# Changes to a minibinder against TsaE

The target is the tRNA threonylcarbamoyladenosine biosynthesis protein TsaE from Chitinophagia.

Target sequence: MEWLYHINEIEKIASELLTQFGHTRVWALEAPMGAGKTTLISAICKNMGVKDQVSSPTFAIMNEYHANDKVIYHMDWYRLKDEAEAQRAGVEMALEEADFCIVEWPEKALALLPSDTQFIKIDIIDTDHRRIYIP

Starting binder sequence: SVKTYPYIALSDEAFELQRKMLKLIRKQARLLEESGGKDEEARRRLNIAKKYFKELFRHIKDGNKDPEAYRRVVKILDKMIREWG

In silico complex, binder last:
């Protein structure tokens, strides 16, 4: 399953991803630096009803957003060294508590993700185009 | 407004509870799945275990401002681990 899109189409792509994968609780986003992860995550959160401004929690472990009565966690694992550090930071409890969770840099602690995690990969095609696929 | 959570170093107690409770939750979820959703005891145990595991995290996330309530949750989790673990 694959989407090729121009970066100005990101709201449409976010809606399509939610239609396809909105039944899953945890999304793991694998993408290179500069791929537009935060812009896509912001569009996804808006589509779910989040009113807050969405930004990367790179220097913290997690941002908490609210969409009506639902709790959404936006995690960035970039600064984690390994799975042991992630476990000690309580990542597994956070994954269990959230109604919905999006994880950036999931490769830092892959083994901690639930077995039903939806993996989503983003490739940079050129300046204005991205490719999303299910690995 | 957005709540941002820094790295939280779990205490040894909370770290062990995280490990043991996830094992218990995964066991009950597996039993329920293997039964086609019909194992009512596994469903009950899973729901209760998830509830108190989430409460543990909320106490930790909020800076453990009510230590007596935190201790009551730990006591409940310890009992579940002894009985269902």

All structures and binding outcomes described here are predicted by computation, not measured at the bench.

## 1. K50R

Lys50, in the binder's second helix, only grazes target Glu96. The predicted affinity of mutant K50R is similar to that of the parent sequence, meaning the best design so far. Arginine forms a salt bridge with Glu96, and binder Phe57 gains contact with target Met62, but neither brings a clear benefit. The change is not kept.

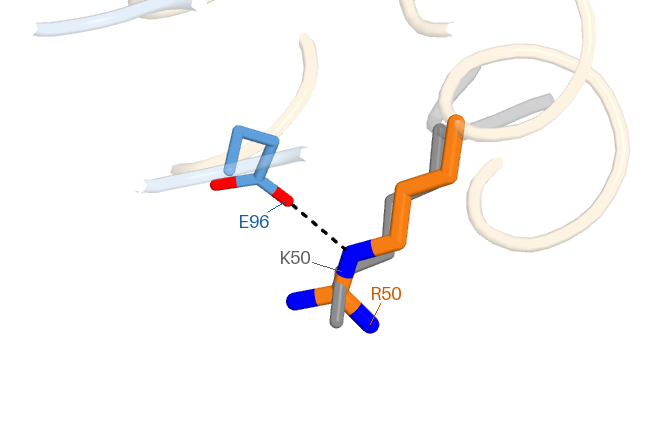
K50R beside target Glu96, with the old side chain in gray, the new one in orange and the target in blue. Dashes in these pictures mark polar contacts in a single prediction; some don't hold up in repeat predictions, and the text doesn't count them.

## 2. I8G

Binder Ile8 lies in a loop, brushing target Arg88, Ala89 and Gly90. In this model, I8G appears to leave the binder no better or worse at binding. Glycine retains a faint contact with Ala89, and binder Gln18 loses its hydrogen bond to target Glu92. The isoleucine side chain probably contributes little, and the parent sequence stands.

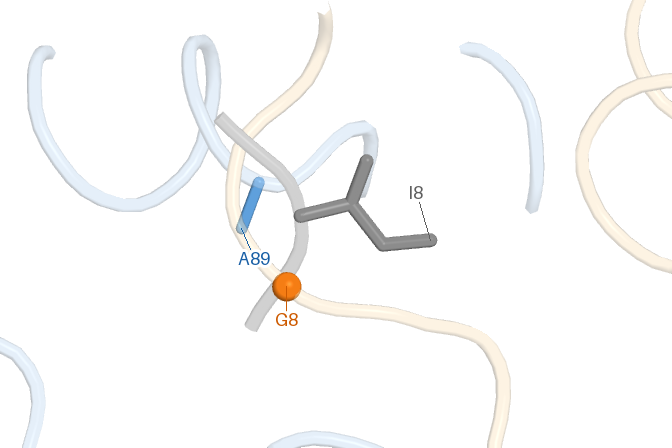
I8G with target Ala89.

## 3. Y5F+L56R

Tyr5, in the binder's strand, makes backbone hydrogen bonds with target Ile61 and Met62, lies against Met62 and Glu64, and hydrogen-bonds to Glu64. Binder Leu56, in the second helix, rests on target Met93. Under Y5F+L56R, predicted affinity drops sharply.

No reliable bound structure emerges, and the pair is discarded. Removing the tyrosine hydroxyl or placing a charge beside methionine could each be responsible; this mutant cannot separate them.

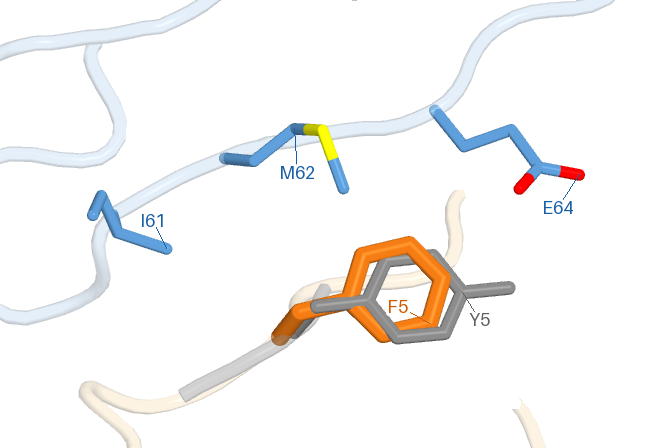
Y5F with target Ile61, Met62 and Glu64.

## 4. K3H

Binder Lys3, also in the strand, leans against target Glu64 and pairs with its backbone. With K3H applied, binding is predicted to be maintained. Histidine loses the packing but keeps the backbone hydrogen bond, which may matter more here. Binder Ser1 and Phe57 gain contacts with target Asp52 and Met62, respectively. The change is not adopted.

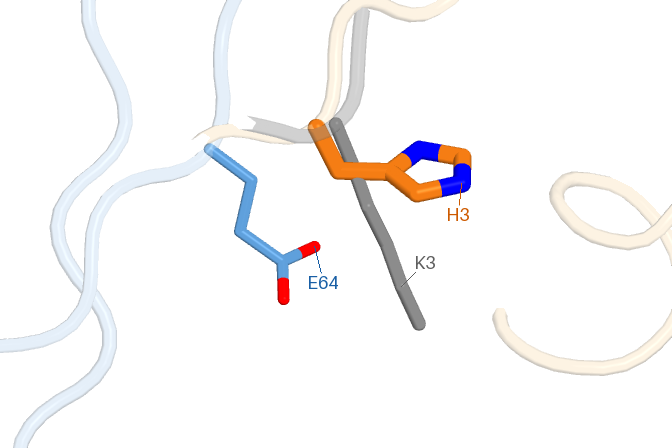
K3H with target Glu64.

## 5. L10T

Binder Leu10, in the loop before the first helix, hydrogen-bonds through its backbone to target Arg88 and nestles against Arg88, Gly90 and Met93. Mutant L10T behaves in the model as a severely compromised binder. It cannot be placed reliably on the target. Threonine is plausibly too short and polar to replace leucine's hydrophobic contacts, and Leu10 stays.

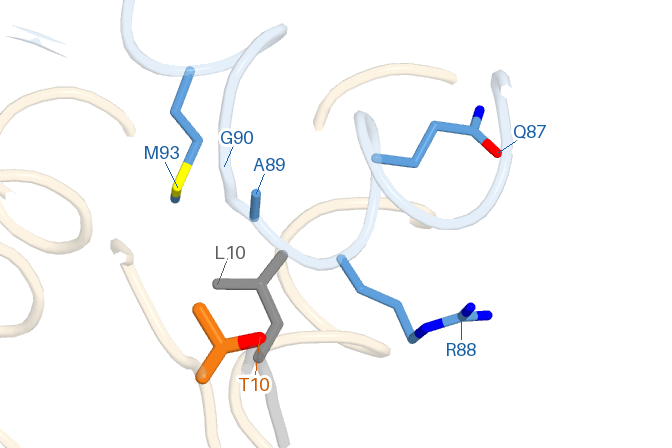
L10T with target Gln87, Arg88, Ala89, Gly90 and Met93.

## 6. R19Q+D78R

Neither Arg19, in the binder's first helix, nor Asp78, in its third, touches the target consistently. The predicted affinity of R19Q+D78R is higher, and this mutant becomes the parent sequence.

Gln19 skims target Gln87 and Glu92, Arg78 makes no lasting contact, and binder Phe57 now reaches target Met62. That last contact also appears in neutral mutants, so the contacts do not explain the gain, and neither change can be credited alone.

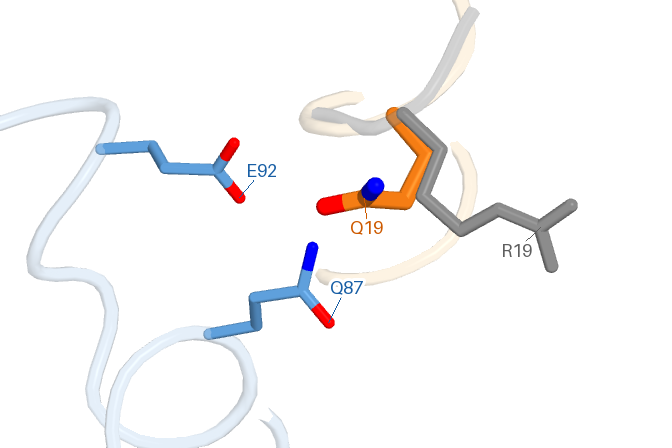
R19Q with target Gln87 and Glu92.

## 7. Q28Y

Gln28, in the binder's first helix, has no regular partner on the target. In this model, Q28Y appears to leave binding much as it is. Tyrosine finds no partner either, which probably accounts for the result. Gln28 is retained.

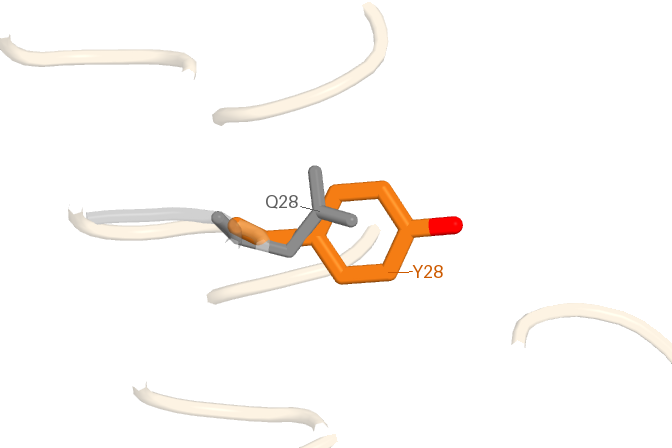
Q28Y, with no target residue near enough to draw.

## 8. M80L

Binder Met80, in the third helix, lies outside the interface. Under M80L, computed affinity holds steady. Leucine likewise makes no sustained target contact, and one hydrophobic residue seems to serve as well as the other. The parent sequence is unchanged.

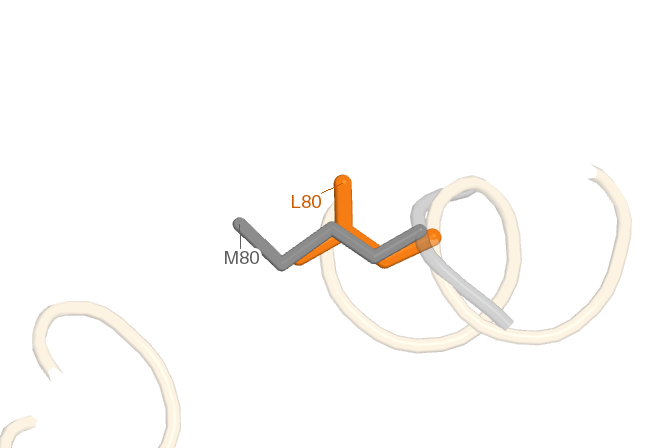
M80L, with no target residue close enough to show.

## 9. L56R

Binder Leu56, which lies against target Met93, now changes alone. With L56R applied, predicted binding is greatly reduced, and the change is rejected.

Arginine holds no stable target contact. Binder Leu10 also loses its contacts with target Gly90 and Met93, and binder Gln18 its hydrogen bond to target Glu92. A long, charged side chain probably unsettles the hydrophobic cluster around Met93. This could suffice to explain the third mutant, leaving the effect of Y5F unknown.

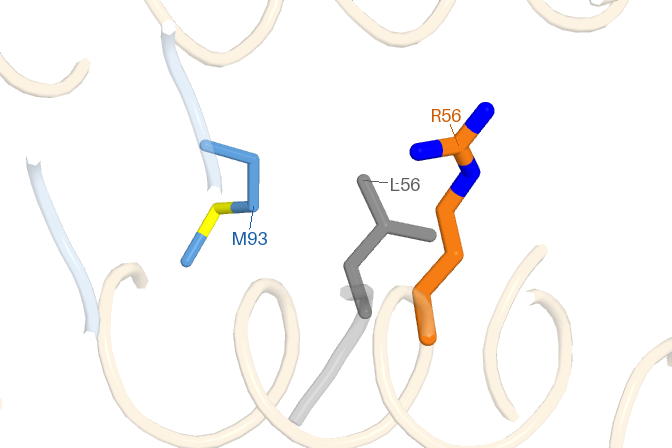
L56R with target Met93.

## 10. K50R

In the current parent sequence, binder Lys50 forms a salt bridge with target Glu96. Mutant K50R behaves in the model as an equivalent binder. Arginine makes the same bridge, suggesting that either positive side chain serves. Lys50 stays.

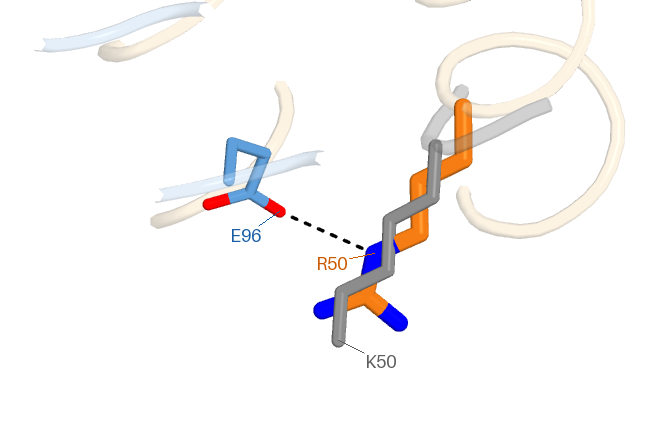
K50R with target Glu96.

## 11. F57L

Phe57, in the binder's second helix, sits against target Met62, Tyr73, Met93, Ala94 and Glu97. The predicted affinity of F57L is far lower. Leucine keeps Met93 and Glu97 but loses the others. It seems too small to span this largely hydrophobic patch between the target's strands and helix, and the change is dropped.

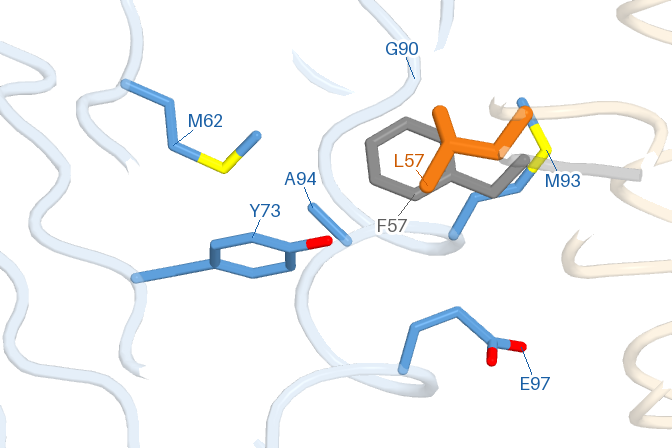
F57L with target Met62, Tyr73, Gly90, Met93, Ala94 and Glu97.

## 12. L10F+F15A

Binder Leu10 contacts target Arg88, Gly90 and Met93, while Phe15, in the binder's first helix, covers target Gln87 and Arg88. In this model, L10F+F15A appears to leave the binder much worse at binding.

The bound arrangement is too uncertain to interpret. Phenylalanine may crowd the leucine site, and alanine may leave Gln87 and Arg88 uncovered, but neither effect is isolated. Both changes are discarded.

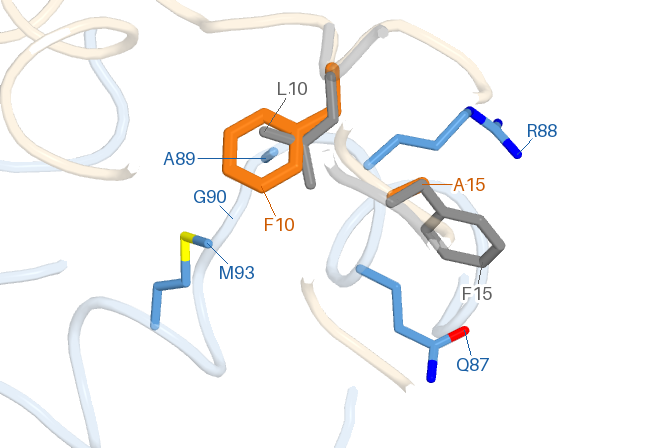
L10F+F15A with target Gln87, Arg88, Ala89, Gly90 and Met93.

## 13. K3R

Binder Lys3 lies alongside target Glu64, their backbones hydrogen-bonded. Under K3R, predicted affinity holds steady. Like histidine, arginine gives up the packing and preserves the backbone bond, again suggesting that the side chain is secondary. The parent sequence stands.

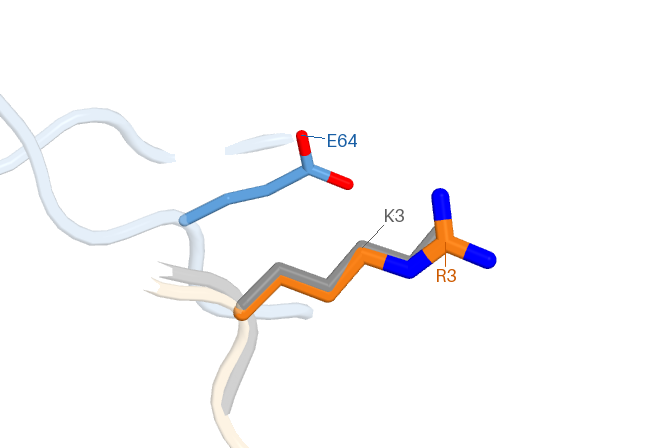
K3R with target Glu64.

## 14. A9D

Binder Ala9, in the loop, makes only glancing contact with target Arg88. With A9D applied, binding is predicted to be enhanced, and the change is carried forward.

Aspartate also touches Arg88 only lightly, while binder Tyr7 loses contact with target Glu85 and Ala89. These contacts do not account for the gain, although attraction between the new negative charge and Arg88 is a plausible cause.

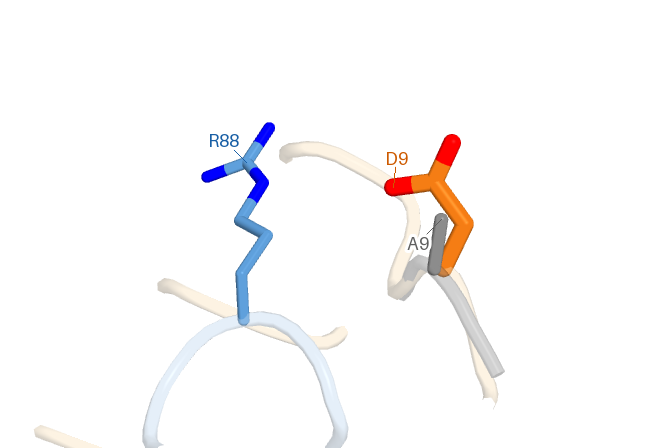
A9D with target Arg88.

## 15. T4N+L10R

Thr4, in the binder's strand, hydrogen-bonds to target Asn63, and binder Leu10 fits against target Arg88, Gly90 and Met93. Mutant T4N+L10R behaves in the model as a greatly weakened binder and is set aside.

No dependable complex is obtained. Arginine at position 10 would bring positive charge close to Arg88 and could disrupt the hydrophobic contacts. That fits the other Leu10 mutants, but T4N may also contribute.

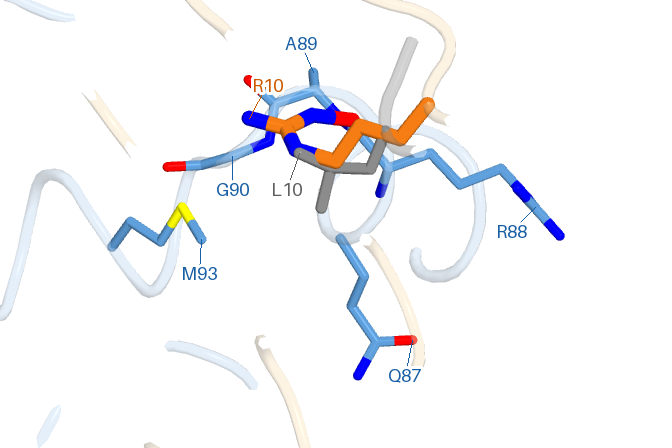
L10R with target Gln87, Arg88, Ala89, Gly90 and Met93.

## 16. F57W

Binder Phe57 occupies the patch formed by target Met62, Tyr73, Met93, Ala94 and Glu97. The predicted affinity of F57W is higher, and the change is kept.

Tryptophan trades the Tyr73 contact for one with target Gly90, retains the rest and hydrogen-bonds to Glu97. Binder Arg58 also regains a salt bridge with Glu97. The larger ring probably fills the site better while offering a hydrogen-bond donor, consistent with the loss on shrinking it to leucine.

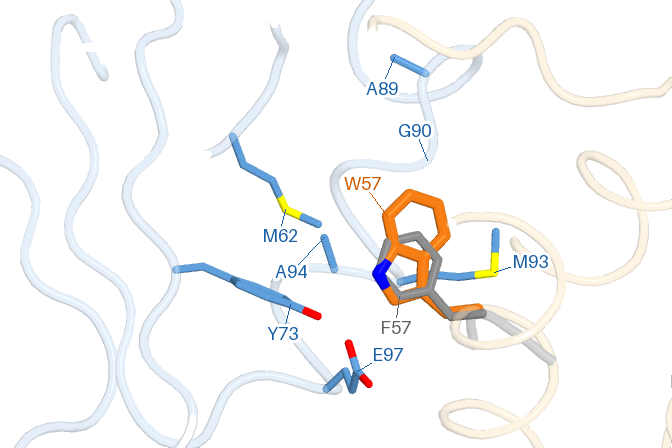
F57W with target Met62, Tyr73, Ala89, Gly90, Met93, Ala94 and Glu97.

## What the target favors

The best design carries A9D+R19Q+F57W+D78R and is predicted to bind far better than the starting binder, with a confidently modelled interface.

Final binder sequence: SVKTYPYIDLSDEAFELQQKMLKLIRKQARLLEESGGKDEEARRRLNIAKKYFKELWRHIKDGNKDPEAYRRVVKILRKMIREWG

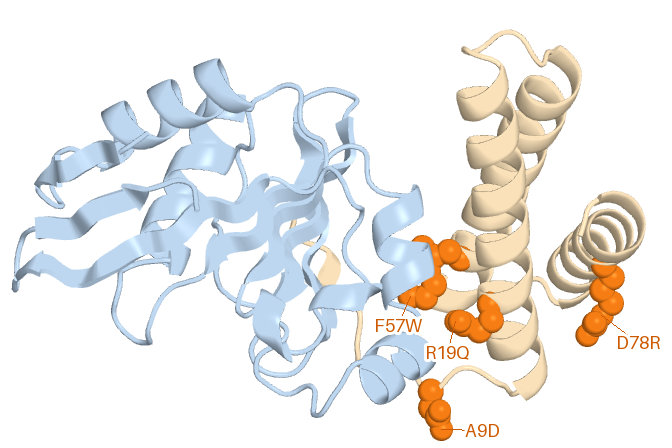
The final complex, with the target in pale blue, the binder in pale orange and the side chains that differ from the start as orange spheres.

The predictions favor a hydrophobic cluster around target Met93, with leucine at binder positions 10 and 56 and a large aromatic residue at 57, where tryptophan is the best of those tried. Binder Phe53 and Ile60 complete the cluster. Alongside it, the binder's strand pairs through its backbone with target Ile61, Met62 and Glu64, and position 3 accepts lysine, histidine or arginine.

Complementary charges surround this core in the final model. Binder Asp9 and Asp12 both form salt bridges with target Arg88, while binder Arg26, Lys50, Arg58 and Lys61 engage the target's acidic Glu92, Glu96 and Glu97, though most of these pairs are not tested individually. Binder Gln19 and Arg78 are favored together for unclear reasons, and the changes tried at positions 8, 28, 50 and 80 make little difference.

The predictions argue against threonine at binder position 10, arginine at 56 and a smaller side chain such as leucine at 57. Phenylalanine and arginine at position 10 are also suspect, though each is tested only alongside another change.